# Shaping a nanobody against a DUF1890 domain-containing protein

A lone tryptophan, flanked by threonine and aspartate, marks the C-terminal loop of the target, a DUF1890 domain-containing protein. The site around it mixes hydrophobic side chains with acidic ones.

Target sequence: MPIPNGLTDALIVLGCPESSVQTAITLYLANKLKKEKIRVVVAGTRSAVNLIKVSDFERNYVDETVDLDRCIEDLAEKRIDFDLCFVFVHKDAGISYLATMHSISDAQLFAIVSGGDAEAFESMIDFECEKIVAKTSHNPIPLKKRIDQVITWDV

Starting nanobody sequence: EVQLVESGGGVVQPGGSLRLSCAASGFNFRASRMSWVRQAPGKGPEWVSWIILLSVRGFYADSVKGRFTISRDNSKNTLYLQMNSLRPEDTALYYCARDRKRRKENVIEYSSQGTLVTVSS

A model of the two together, with the target as the first chain:
């Protein structure tokens, strides 16, 4: 096993890149996690990851970006794992990613649920995970506030 | 180097209260899942309460729900278990642990040595 005991790693799983809320919240979350001395890995499709790379062009917040399919393979084969996993849910694909991560990772799982259909997507989650839910499509503030209510930050 | 040092155990009458403390060092306490585990003589370990990573929200086994309260003080790197309305069946060795789920089971990575709680008249 290559991962040393005691290290804390977080995975952020991106959904569809259409949502500007996703990019903003990812950077907020990565900044807060980094201040907690947690290594932050972001996984997603190429287009979703590229939005993060452009937004964090000096690499101040995100330690690594990876292709989502490769990340899932590595998790399923037990080559890697994480202590925390945050999954964006604003379309059907997000539910599928959340369920996949629940199945293949031992990480503490957070669903970040947004959009006009947020309540419907929340009701689809029938397994244990933390839920960060806001019925917002464009304004990141409600999601930021919910994150701060669910997670206790040092600062 | 990881250390977990518990205190607060002892003998108490039924209906009484005790507060357990667990001082942590050598790891990122606030970013760790922390648990209170008890083991009665001749029985396996029971996870009685836990706090998930980066949270103060406590979770409880049905056997203690409503009577026990878990909390953490991140400024002191200390985990607490307030035990109220104690019953003879709460008699056990209590220890705090940093654990994680692995294949849907709790796995203890580090634990304290334990403090005995005895509830008897």

Every structure and binding outcome here is computed, not measured. Residues are numbered sequentially along each chain, without an antibody numbering scheme. Each trial makes replacements in the current lead, initially the starting nanobody, in or beside its binding loops, CDR1, CDR2 and CDR3.

## The charged contacts of CDR2 and CDR3

Problem: What happens with R57L in CDR2 plus K101R and K104H in CDR3?

Solution: Predicted binding is reduced. In the current lead, R57 and K101 form salt bridges with target E130 and E128 respectively, and K104 hydrogen-bonds to the backbone of target H102. Leucine cannot pair with a charge, but the variant has no reliable pose to show which change matters.

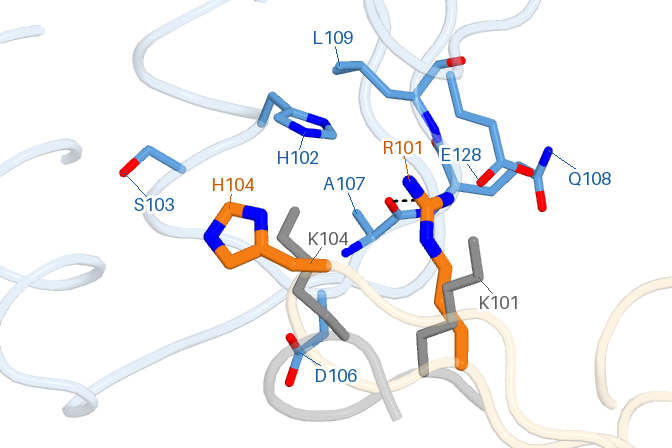
K101R and K104H, with old side chains gray, new ones orange, and target residues including H102, D106 and E128 blue. The close-ups each come from a single predicted structure, whose polar contacts are dashed; the text counts only contacts that most of the models share.

Problem: How does L54M in CDR2 fare alongside R100S and R102H in CDR3?

Solution: This trial reduces predicted binding. Binder L54 ordinarily rests against target E36, I38 and I151, while R100 pairs with target D83. Serine gives up that charge and methionine may fit less snugly, though the new pose is uncertain.

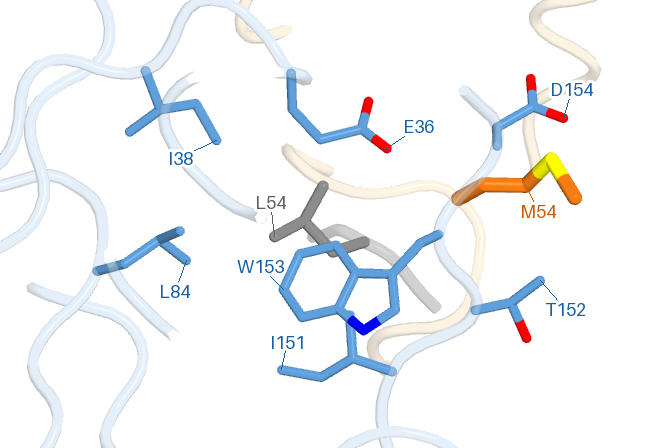
L54M beside target E36, I38 and I151.

Problem: What follows from A31D in CDR1 combined with R102F?

Solution: Predicted binding is greatly reduced. Binder A31 lies against target I38, whereas R102 only grazes target D106. The variant cannot be placed confidently, but a carboxylate beside hydrophobic isoleucine is a plausible cost.

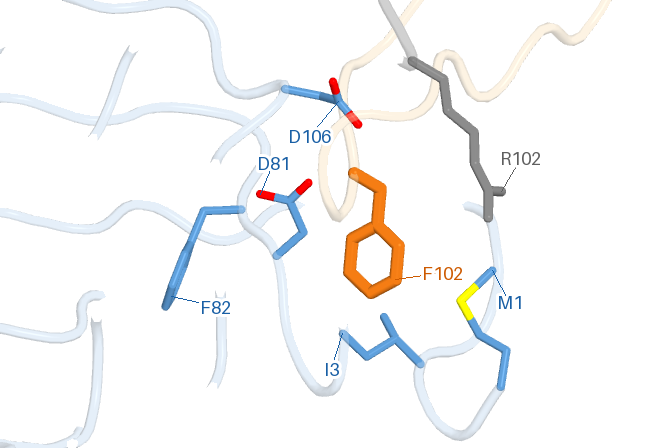
R102F overlaid on the earlier pose, near target I3, F82 and D106.

Problem: What if R57N accompanies R102F?

Solution: Predicted binding is improved, and both replacements enter the current lead. Binder N57 trades arginine's salt bridge for a hydrogen bond and close contact with target E130, while F102 still only brushes target D106.

The nanobody shifts: its R33 and W50 engage target E128, and its N28, R30 and L54 each lose a contact with target E36. The shorter asparagine may permit this seating, although its effect is not isolated.

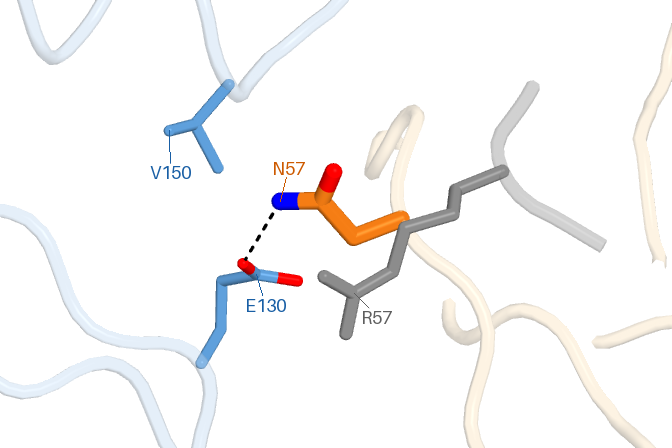
R57N with target E130 and V150.

## CDR2 and the target's strands

Problem: How does the nanobody respond to R33F in CDR1 and L53W in CDR2?

Solution: Its predicted binding is sharply reduced. In the current lead, R33 forms a salt bridge with target E128, and L53 sits against target strand residues L84 and Q108. No dependable pose emerges, so lost charge and crowding by tryptophan are only possible causes.

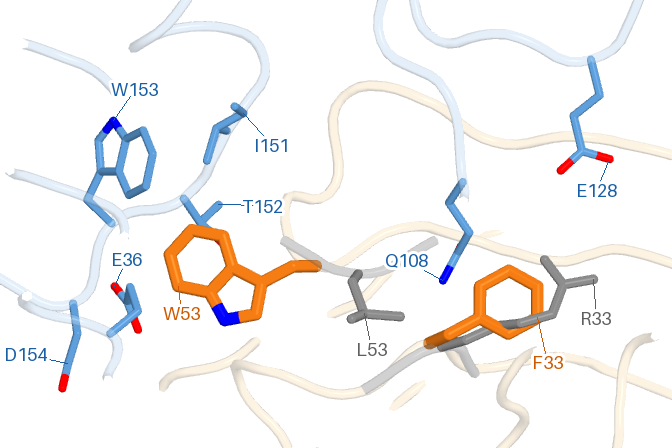
L53W and R33F superimposed on the earlier pose, with target Q108, E128 and I151.

Problem: What is the effect of L54I together with the reversion F102R?

Solution: Predicted binding is much reduced. Binder L54 touches target I151 and hydrogen-bonds through its backbone to target T152, while F102 contributes little contact. Isoleucine branches closer to the backbone and might disturb that geometry, but the modelled complex is too uncertain to tell.

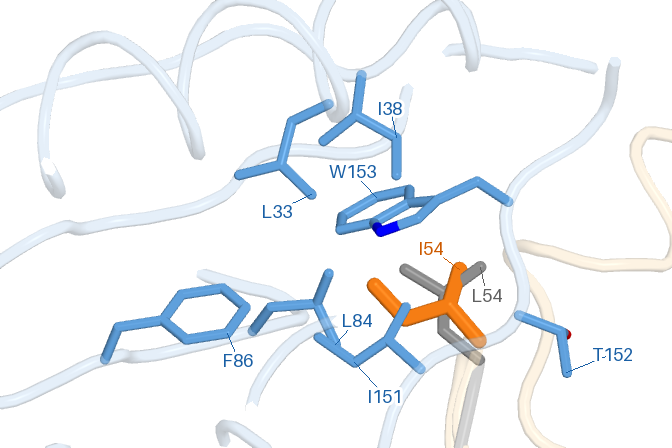
L54I among target L84, I151 and T152.

Problem: What do two tyrosines in CDR2, L54Y and N57Y, do?

Solution: They reduce predicted binding by a wide margin. The large rings replace side chains lying against target I151 and E130 respectively. They may not fit there, though no trustworthy pose confirms a clash.

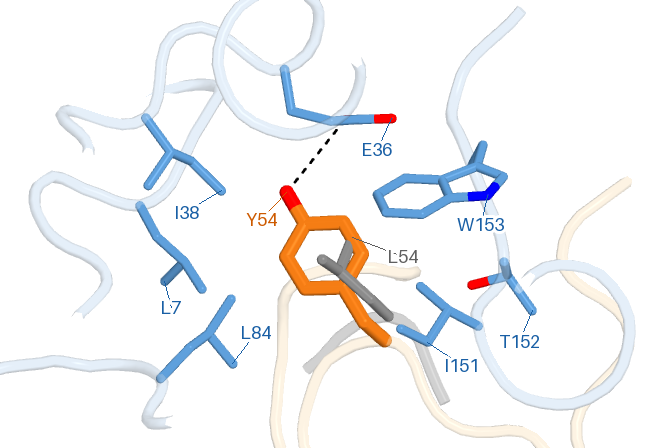
L54Y near target L7, I38 and I151.

Problem: How does L53G in CDR2 perform with K101M in CDR3?

Solution: Predicted binding is greatly improved, making this variant the current lead. Binder G53 gives up leucine's packing against target L84 and Q108 but keeps the backbone hydrogen bond to Q108. Binder M101 rests on target D106, as the lysine it replaces does.

Elsewhere, binder R30 gains contact with target T152, and binder L54 with target L7. Glycine's small size and flexibility may let the loop settle, but this trial cannot divide the credit between the replacements.

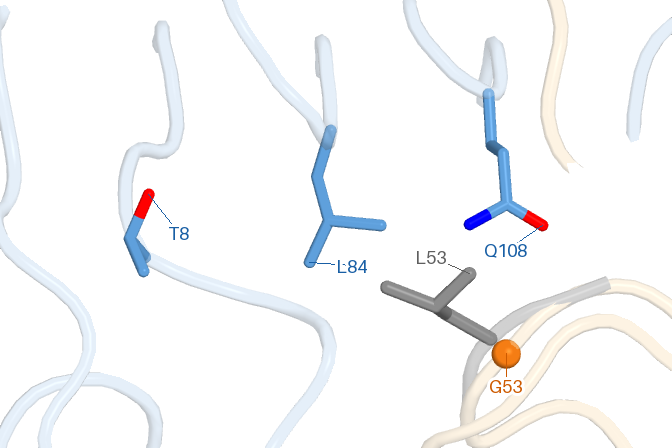
L53G beside target T8, L84 and Q108.

## Around the target's C-terminal loop

Problem: What comes of combining G53N, L54F and K104H?

Solution: Predicted binding is strongly reduced. In the current lead, the backbones of G53 and L54 bond to target Q108 and T152, and K104 reaches the backbone of target H102 and S105. Added bulk in CDR2 or histidine's shorter reach could interfere, but the variant's placement is unresolved.

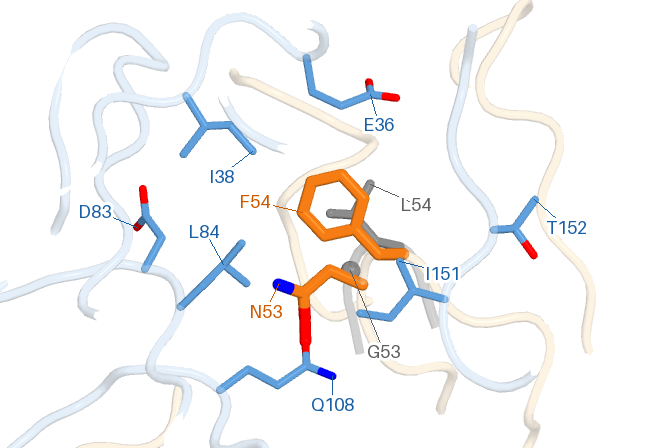
L54F and G53N with target L84, Q108 and I151.

Problem: Where do R30L and R33P in CDR1, together with L54I, leave the design?

Solution: They leave predicted binding greatly reduced. Leucine cannot keep binder R30's salt bridges to target E36 and D154. Binder R33 now hardly meets target Q108, yet proline could distort CDR1, and L54I alters the side chain facing target L7 and I151. No convincing pose separates these possibilities.

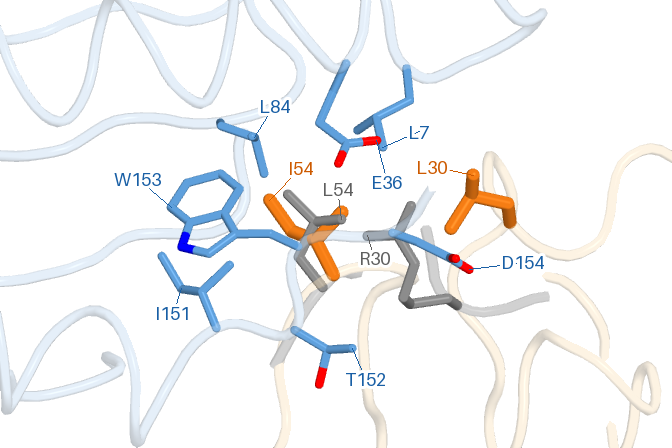
L54I and R30L near target L7, E36, I151 and D154.

Problem: What about R30L with S55L and N57R in CDR2?

Solution: Predicted binding is markedly reduced. Besides removing binder R30's charge, this trial changes S55 and N57, which both hydrogen-bond to target E130. That glutamate may prefer short polar partners, an inference made without a reliable pose.

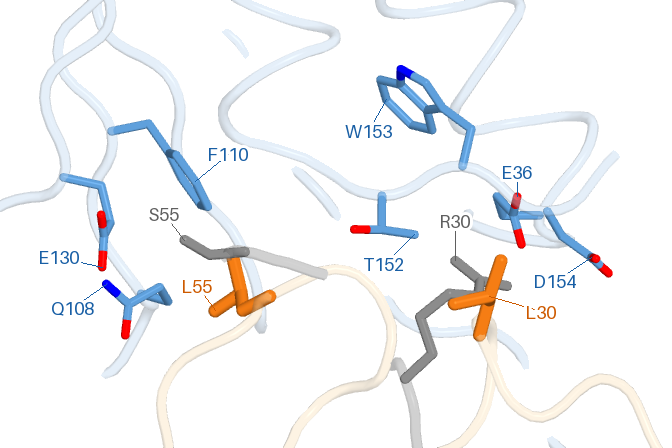
R30L and S55L with target E36, E130 and D154.

Problem: How do I52R and L54I act together in CDR2?

Solution: The pair reduces predicted binding substantially. Binder I52 lies against target Q108 and F110, where a long, charged arginine may be awkward. However, the pose is uncertain, and L54I also appears in other variants that fare poorly.

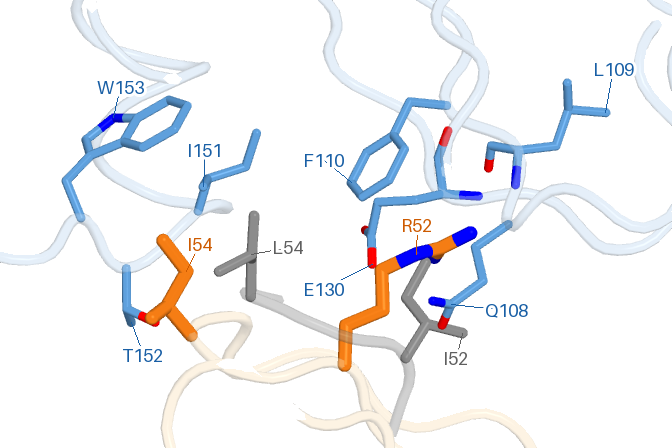
I52R and L54I laid over the earlier pose, with target Q108, F110 and I151.

Problem: What results from F27M in CDR1 with L54D?

Solution: Predicted binding is heavily reduced. Aspartate at binder position 54 would bring charge against hydrophobic target L7 and I151. Binder F27 has no steady target contact but might support its own loop. Without a credible pose, neither explanation is established.

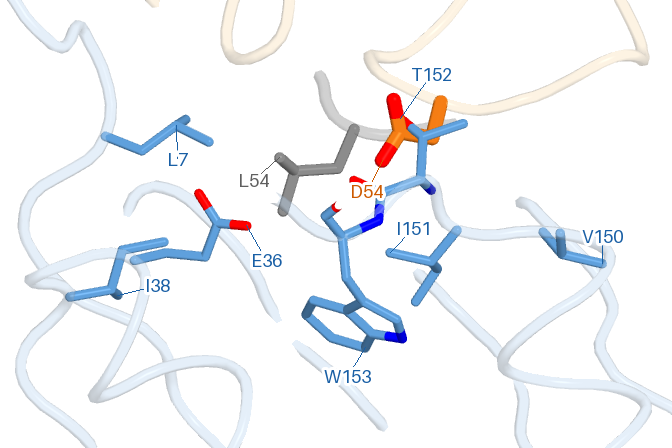
L54D placed on the earlier pose, beside target L7, I38 and I151.

## The target's loops at E128 and H102

Problem: What happens when A31L, I52H and the reversion M101K alter all three binding loops?

Solution: Predicted binding is improved, and all three replacements carry forward. Binder H52 keeps contact with target Q108 and adds a hydrogen bond to target E128, which isoleucine's side chain cannot make. That may outweigh the lost packing of position 52 on target F110 and of binder N57 on target E130.

Binder L31 only skims target L7 and E36, whereas alanine rests against L7. Binder K101, like methionine, lies on target D106. The new hydrogen bond is a plausible contributor, but it is not tested alone.

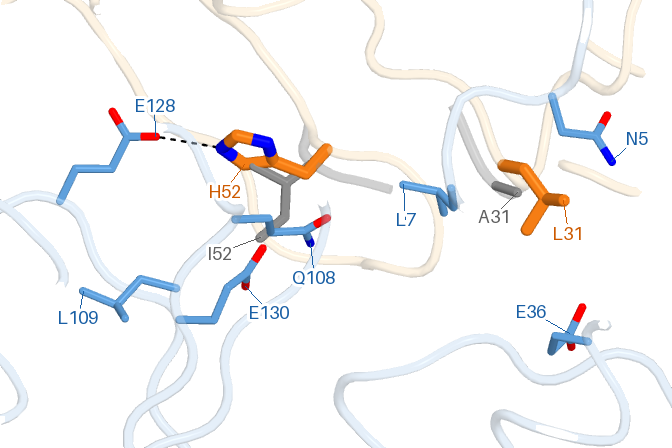
I52H and A31L with target L7, E36, Q108 and E128.

Problem: How does F59N, just past CDR2, fare with K104H?

Solution: Predicted binding is reduced. Binder F59 spreads across target E128, C129 and E130, while the smaller asparagine scarcely reaches E128. Binder H104 keeps its backbone bond to target D106 but bonds to the backbone of target S103 instead of H102 and S105. Binder Y110 also loses contact with target I3. Either replacement could be responsible.

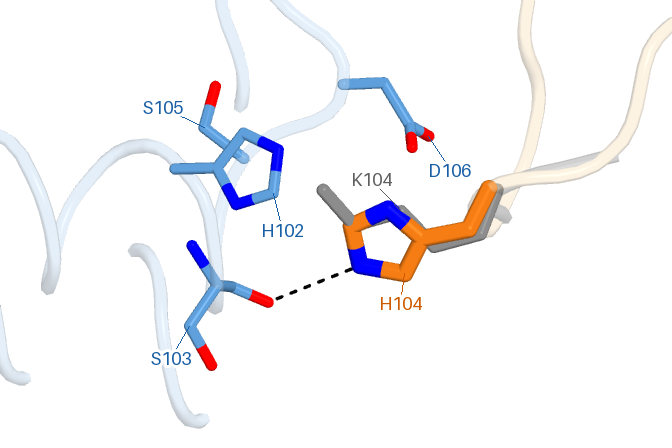
K104H beside target H102, S103, S105 and D106.

## The whole interface

The best design overall carries A31L, I52H, L53G, R57N and R102F. Its predicted binding is greatly improved over the start, and its interface is modelled with confidence.

Final sequence: EVQLVESGGGVVQPGGSLRLSCAASGFNFRLSRMSWVRQAPGKGPEWVSWIHGLSVNGFYADSVKGRFTISRDNSKNTLYLQMNSLRPEDTALYYCARDRKFRKENVIEYSSQGTLVTVSS

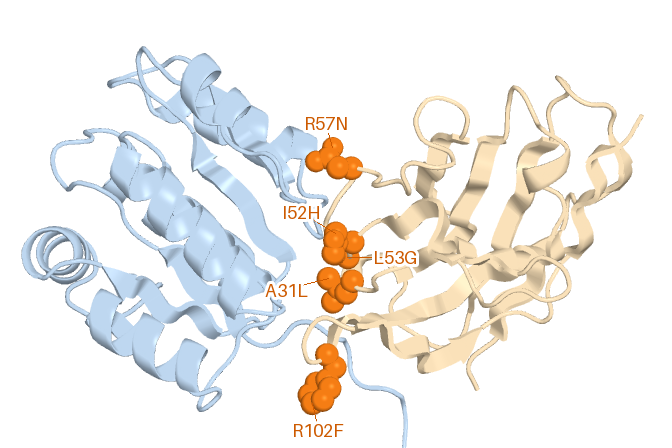
The final complex, with the target pale blue, the binder pale orange, and side chains that differ from the start as orange spheres.

The predictions favor a CDR2 that binds through its backbone, with G53, L54 and V56 hydrogen-bonding to target Q108, T152 and V150 respectively. The preferred combination has glycine at 53 and leucine at 54, the latter against target L7 and I151. Nearby, the target's glutamates suit hydrogen-bond donors: binder W50 and H52 for E128, and the short S55 and N57 for E130. The binder's aromatic F59 covers both.

In the other loops, the predictions favor long, positive side chains: binder R30 for target E36 and D154, and binder K104 for the backbone of target H102 and S105.

They disfavor variants that replace L54, add bulk at 53 or 55, put an acid at 31, lose the ring at 59, or shorten R30 or K104. Because every trial combines replacements, these are patterns across variants, and the effect of any single change remains an inference.